# Refining a minibinder against a Litoreibacter chemotaxis histidine kinase

The binder covers a mostly helical surface of a chemotaxis protein histidine kinase from Litoreibacter, where leucines, phenylalanines and a valine lie among many acidic side chains. It is a 63-residue minibinder that meets this surface with two helices.

Target sequence, possibly a single domain: MLNWSRVAELKDDLGAEDFQEVTALFLEEVEEKLAALGDAPPADDLHFLKGSAANLGFEGFRAMCERMEQMPAAPPVAELHALYQQSKTAFLEGLQT

Starting binder: MLDELIERIERRIRFEFVMIFLDLKRDLRESGVDLDPESSRRLFREVMKEADEVVRAVAEALR

Structure prediction before any mutation:
């Protein structure tokens, strides 16, 4: 689901205050992209989502974006939305501890 | 309407500059250079100072 080593690395690189601002920025951009997706997401959109997820440590979401980018029988977009929400929830809960 | 569009463009520009910073960090690490946390934070702040200049210039040009 999440790569917590990557999350910790990002936090160390930025510091706590800037980390909080950057993660909010990335979540807004990802959510805007997700909200604009139709039933057949363009490869460029999936690539954008994959790269953003890699930087945040959203490994499960990243892997699904990669599969959808590469596979003829990709999972439905609804599954991508659900996985994002699960990842976001786990991410935010993990930061509170 | 135009203000909302400008805000989205500004957010996207900042996002792209953060991506540049993270790419630079990755490239440095692959070359054997791994900045300590304070140096990384200083680099990030310098990169984002440039982002703020671009954001201001773009907002001014669109008005």
């Amino acid at each position: 689901m999440l790569n917590w080593s990557r999350v910790a690395e990002l936090k160390d690189d930025l510091g706590a205050e800037d980390f909080q601002e950057v993660t909010a920025l990335f979540l807004e951009e990802v959510e805007e992209k997700l909200a604009a997706l139709g039933d057949a997401p363009p490869a460029d959109d999936l690539h954008f989502l994959k790269g953003s997820a890699a930087n945040l440590g959203f490994e499960g979401f990243r892997a699904m974006c990669e599969r959808m980018e590469q596979m003829p029988a990709a999972p439905p977009v609804a599954e991508l939305h659900a996985l994002y929400q699960q990842s976001k929830t786990a991410f935010l809960e993990g930061l509170q501890t | 309407m135009l203000d909302e569009l400008i805000e989205r463009i500004e957010r996207r520009i900042r996002f792209e500059f953060v991506m540049i910073f993270l790419d630079l960090k990755r490239d440095l690490r692959e070359s054997g250079v791994d900045l300590d946390p304070e140096s990384s934070r200083r680099l990030f702040r310098e990169v984002m100072k440039e982002a703020d200049e671009v954001v201001r210039a773009v907002a001014e040009a669109l008005r």

All structures and outcomes here are model predictions, untested by experiment. Each candidate is built from the best design so far, the incumbent, and compared with it.

## Candidate 1

K to L at position 25 likely favors complex formation. On the first helix, the lysine forms a salt bridge with target D13. Leucine keeps only the packing, but binder R29 takes over the bridge and settles against target E9, while binder S40 hydrogen-bonds to the D13 backbone. This rearrangement may explain the gain, and the change is kept.

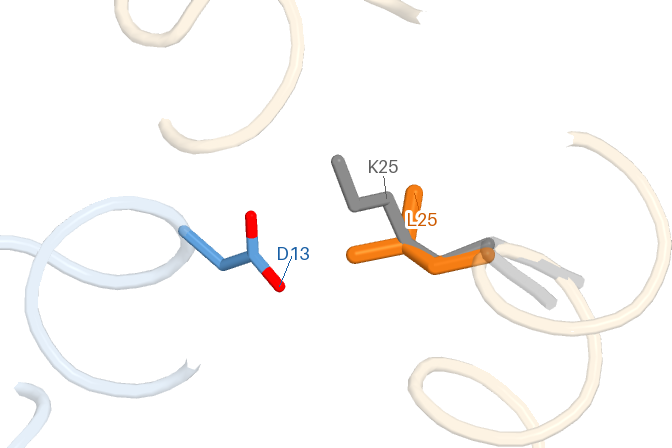
K to L at position 25, with the old side chain gray, the new one orange and target D13 blue. Only one of the repeated predictions is pictured each time, with dashes for its possible hydrogen bonds; only those that persist from model to model count as bonds in the text.

## Candidate 2

The variant with R to E at position 11 is predicted to be a severely compromised binder. This first-helix arginine lies against target L25, E28 and E29 and forms salt bridges with E29 and E32. Glutamate instead puts negative charge beside E28 and E29, probably turning attraction into repulsion. The incumbent stays.

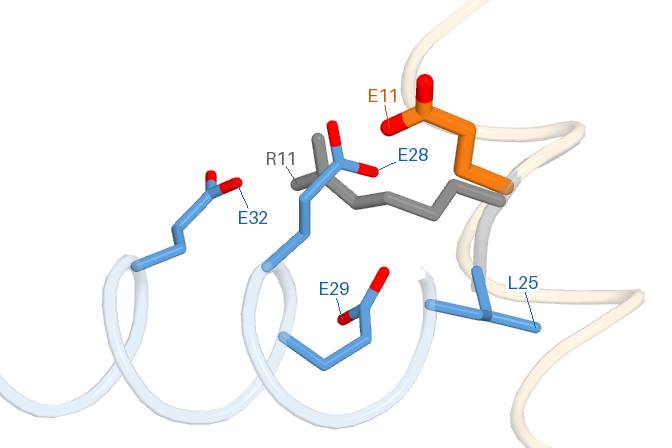
R to E at position 11, with target L25, E28, E29 and E32.

## Candidate 3

D to E at position 23, together with R to Q at position 41, is a predicted gain for binding. Position 23 makes no lasting target contact either way. On the second helix, Q41 preserves the arginine's hydrogen bond to the target D12 backbone and its packing against L14 and G15, and adds a backbone-to-backbone hydrogen bond with D13. Binder S40 loses its own bond there. The new bond may help, but neither change is tested alone. Both carry forward.

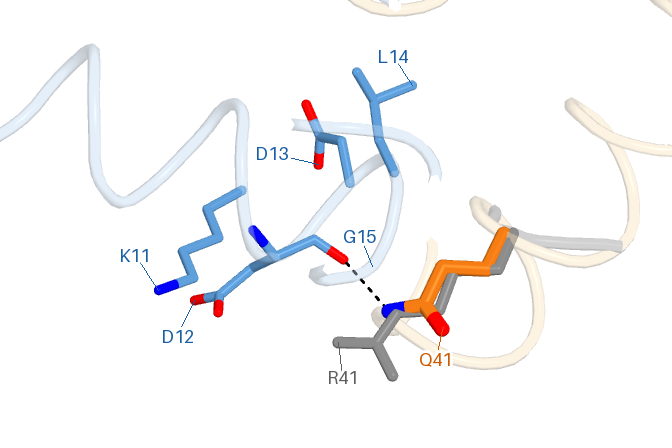
R to Q at position 41, with target K11 through G15.

## Candidate 4

F to V at position 15, with S to P at position 40, is likely a setback. Valine on the first helix still meets target L25, F26, E29 and F48, and proline on the second still meets target D13. Valine may fill the space less well, or proline may strain its helix. Neither is kept.

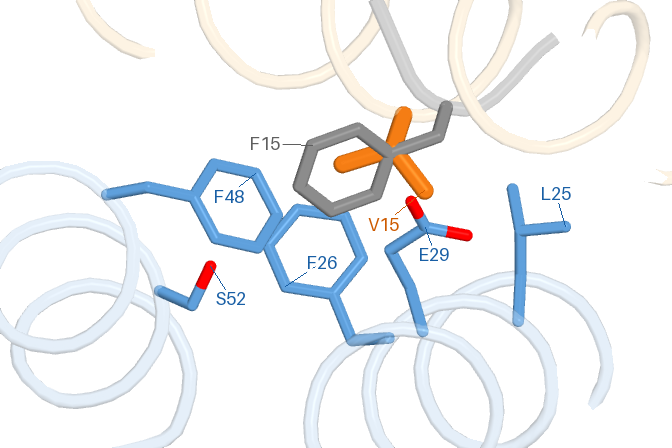
F to V at position 15, with target L25, F26, E29 and F48.

## Candidate 5

Relative to the incumbent, L to W at position 22 makes the predicted interaction much weaker. The first-helix leucine rests against target L10 and N55, and tryptophan reaches target V22 and F26 as well. Touching more residues need not mean fitting better: the bulky ring may crowd the interface. Leucine stays.

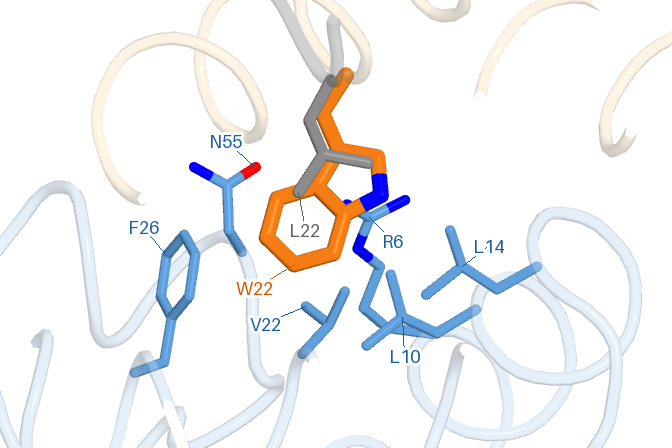
L to W at position 22, with target L10, V22, F26 and N55.

## Candidate 6

R to Q at position 12 likely disfavors complex formation. In the incumbent, this first-helix arginine leans on target F48. Glutamine only grazes target E29, and binder R8 loses its salt bridge to target E32. Both reach and charge may matter here, and the change is dropped.

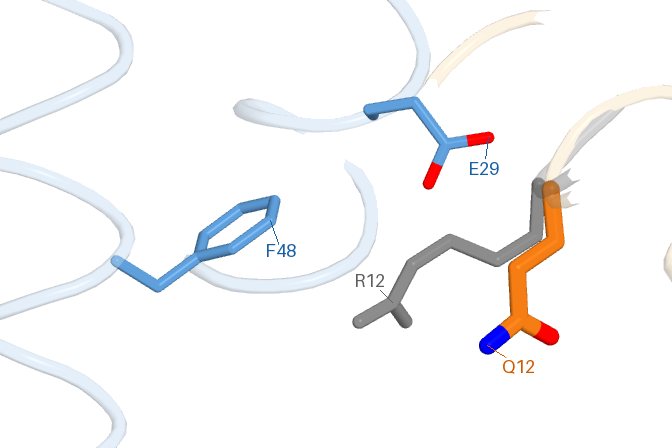
R to Q at position 12, with target E29 and F48.

## Candidate 7

The variant with R to I at position 11 is modelled as a compromised binder. Isoleucine merely brushes target L25, E28 and E29 and cannot form salt bridges. The penalty is smaller than with glutamate, consistent with losing attraction without adding repulsion. Arginine remains.

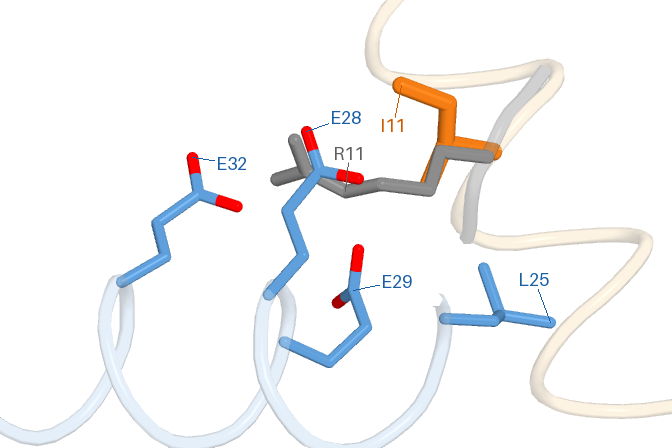
R to I at position 11, with target L25, E28, E29 and E32.

## Candidate 8

P to S at position 37 is predicted to be binding-neutral. The second-helix proline sits against target D12, whereas serine only skims D12 and D13. That packing apparently contributes little, and the incumbent stands.

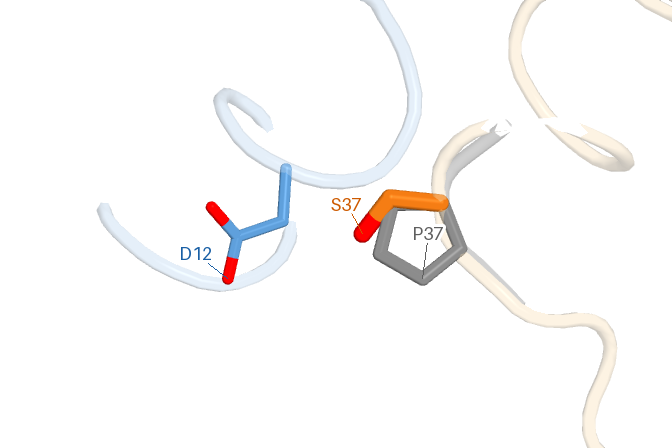
P to S at position 37, with target D12.

## Candidate 9

E to D at position 16, with R to K at position 45, is likely a wash. The shorter acid on the first helix loses a faint contact with target F48. On the second helix, lysine forms a salt bridge with target D18, which the incumbent's arginine scarcely reaches. Both changes preserve charge, and their effects may be small or may cancel. Neither is adopted.

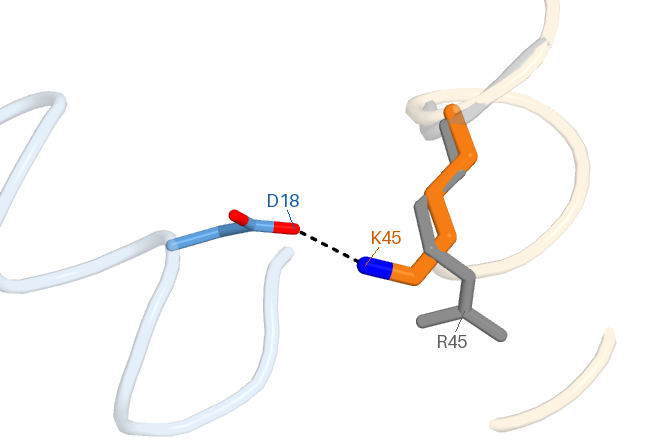
R to K at position 45, with target D18.

## Candidate 10

Compared with the incumbent, R to Y at position 29 makes the computed interaction far weaker. Although close to positively charged target R6, this first-helix arginine forms salt bridges with target E9 and D13. Tyrosine finds no stable partner, and binder V18 and M19 lose contact with target F26, suggesting that the bridges help seat the whole helix. The change is rejected.

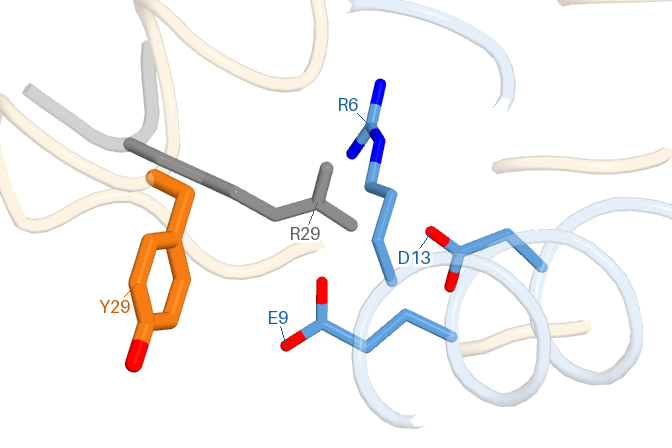
R to Y at position 29, with target R6, E9 and D13.

## Candidate 11

Q to G at position 41 likely disfavors complex formation strongly. Glutamine's hydrogen bonds to the target backbone and its packing against target L14 and G15 give way to a glancing contact with D13. Glycine has no side chain to pack and may also loosen the helix. Binder S40 regains its bond to the target D13 backbone, apparently too little to compensate. Glutamine stays.

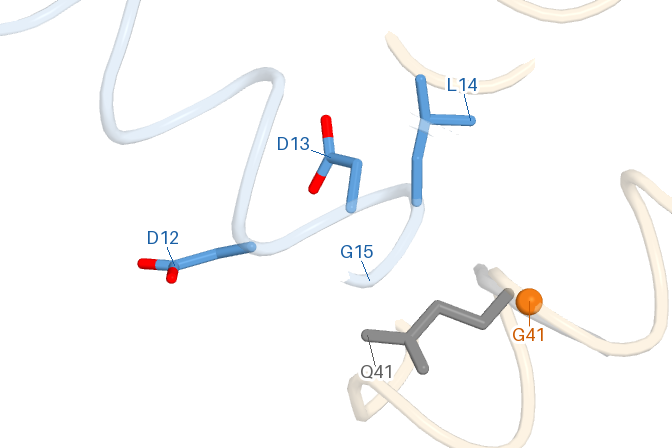
Q to G at position 41, with target D12 through G15.

## Candidate 12

The variant with P to Q at position 37 and A to E at position 59 is predicted to bind about as well as the incumbent. Glutamine rests on target D12 as proline does, while position 59, further along the second helix, has no persistent target contact in either form. Neither change carries forward.

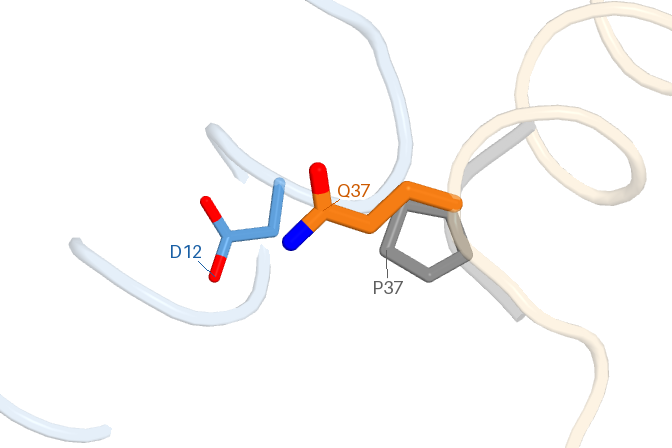
P to Q at position 37, with target D12.

## Candidate 13

F to V at position 15, now alone, is a predicted loss for binding. Valine again retains target L25, F26, E29 and F48 as neighbors, but presumably covers them less fully than an aromatic ring. This change could therefore account for candidate 4's setback without the proline. Phenylalanine is retained.

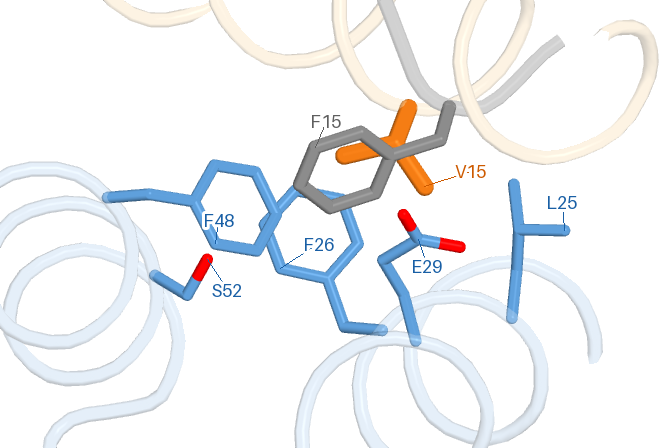
F to V at position 15, with target L25, F26, E29 and F48.

## Candidate 14

M to S at position 1 is likely an improvement. Neither residue, in the loop at the binder's N terminus, makes a sustained contact with the target, so the contacts do not explain the result. This candidate becomes the incumbent.

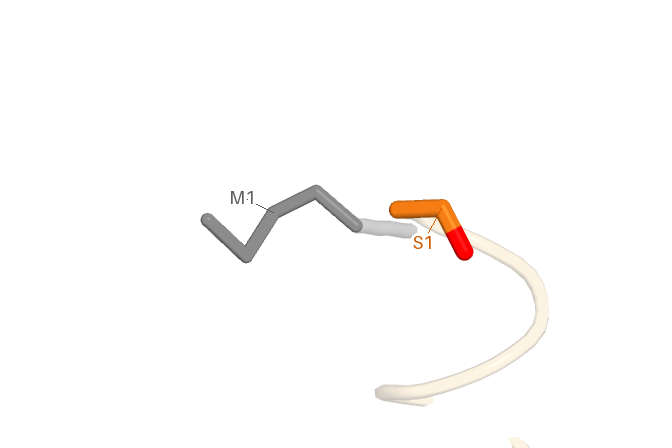
M to S at position 1, with no target residue near enough to draw.

## Candidate 15

Relative to the incumbent, F to Y at position 15 makes the predicted interaction neither stronger nor weaker. Tyrosine keeps the ring's packing partners and adds a hydrogen bond to target S52. The cost of stripping water from the hydroxyl may offset that bond. The incumbent is unchanged.

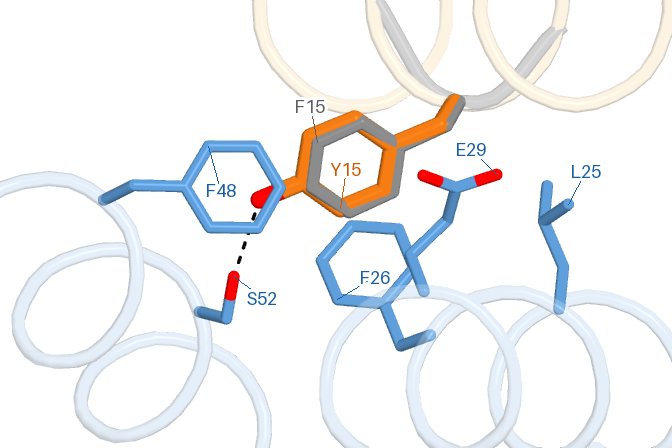
F to Y at position 15, with target L25, F26, E29, F48 and S52.

## Candidate 16

R to K at position 12, with S to D at position 40, likely disfavors complex formation by a wide margin. In this incumbent, binder R12 makes a backbone hydrogen bond to target E29, whereas lysine forms salt bridges with E29 and E32. Aspartate brings negative charge beside target D13, binder Q41 loses its backbone bond to D13, and binder P37 leaves target D12. Repulsion is a plausible cause, though the changes are not separated. Both are discarded.

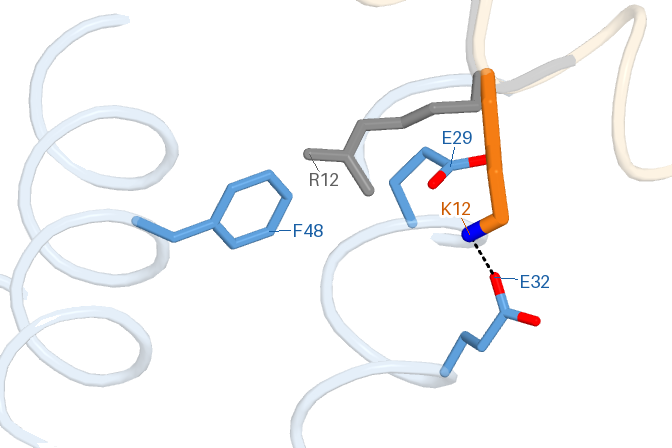
R to K at position 12, with target E29, E32 and F48.

## What this target wants from a binder

The best design is candidate 14, predicted to be far better than the start. It carries M to S at position 1, D to E at position 23, K to L at position 25 and R to Q at position 41.

Final binder: SLDELIERIERRIRFEFVMIFLELLRDLRESGVDLDPESSQRLFREVMKEADEVVRAVAEALR

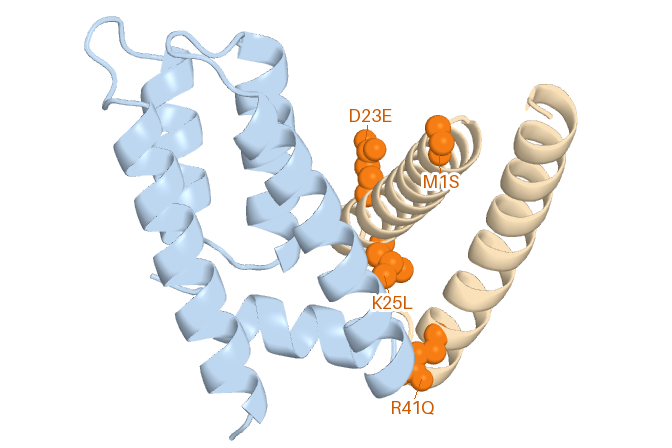
The final complex, with the target pale blue, the binder pale orange and side chains that differ from the start as orange spheres.

The predictions favor a hydrophobic center, with binder F15, V18, M19, F21, L22 and F44 covering the target's nonpolar patch. Of these, only positions 15 and 22 are varied: the first prefers an aromatic ring to valine, and the second prefers leucine to tryptophan.

Around that center, they favor arginine at binder positions 11 and 29, paired respectively with target E29 and E32 and with target E9 and D13, and arginine over glutamine at position 12. Positive charge is not needed everywhere, however. Leucine outperforms lysine at binder position 25, and glutamine at position 41 serves well against the target backbone.

The models argue against acid at binder position 11 and possibly 40, against giving up the salt bridges at 11 or 29, and against glycine at 41.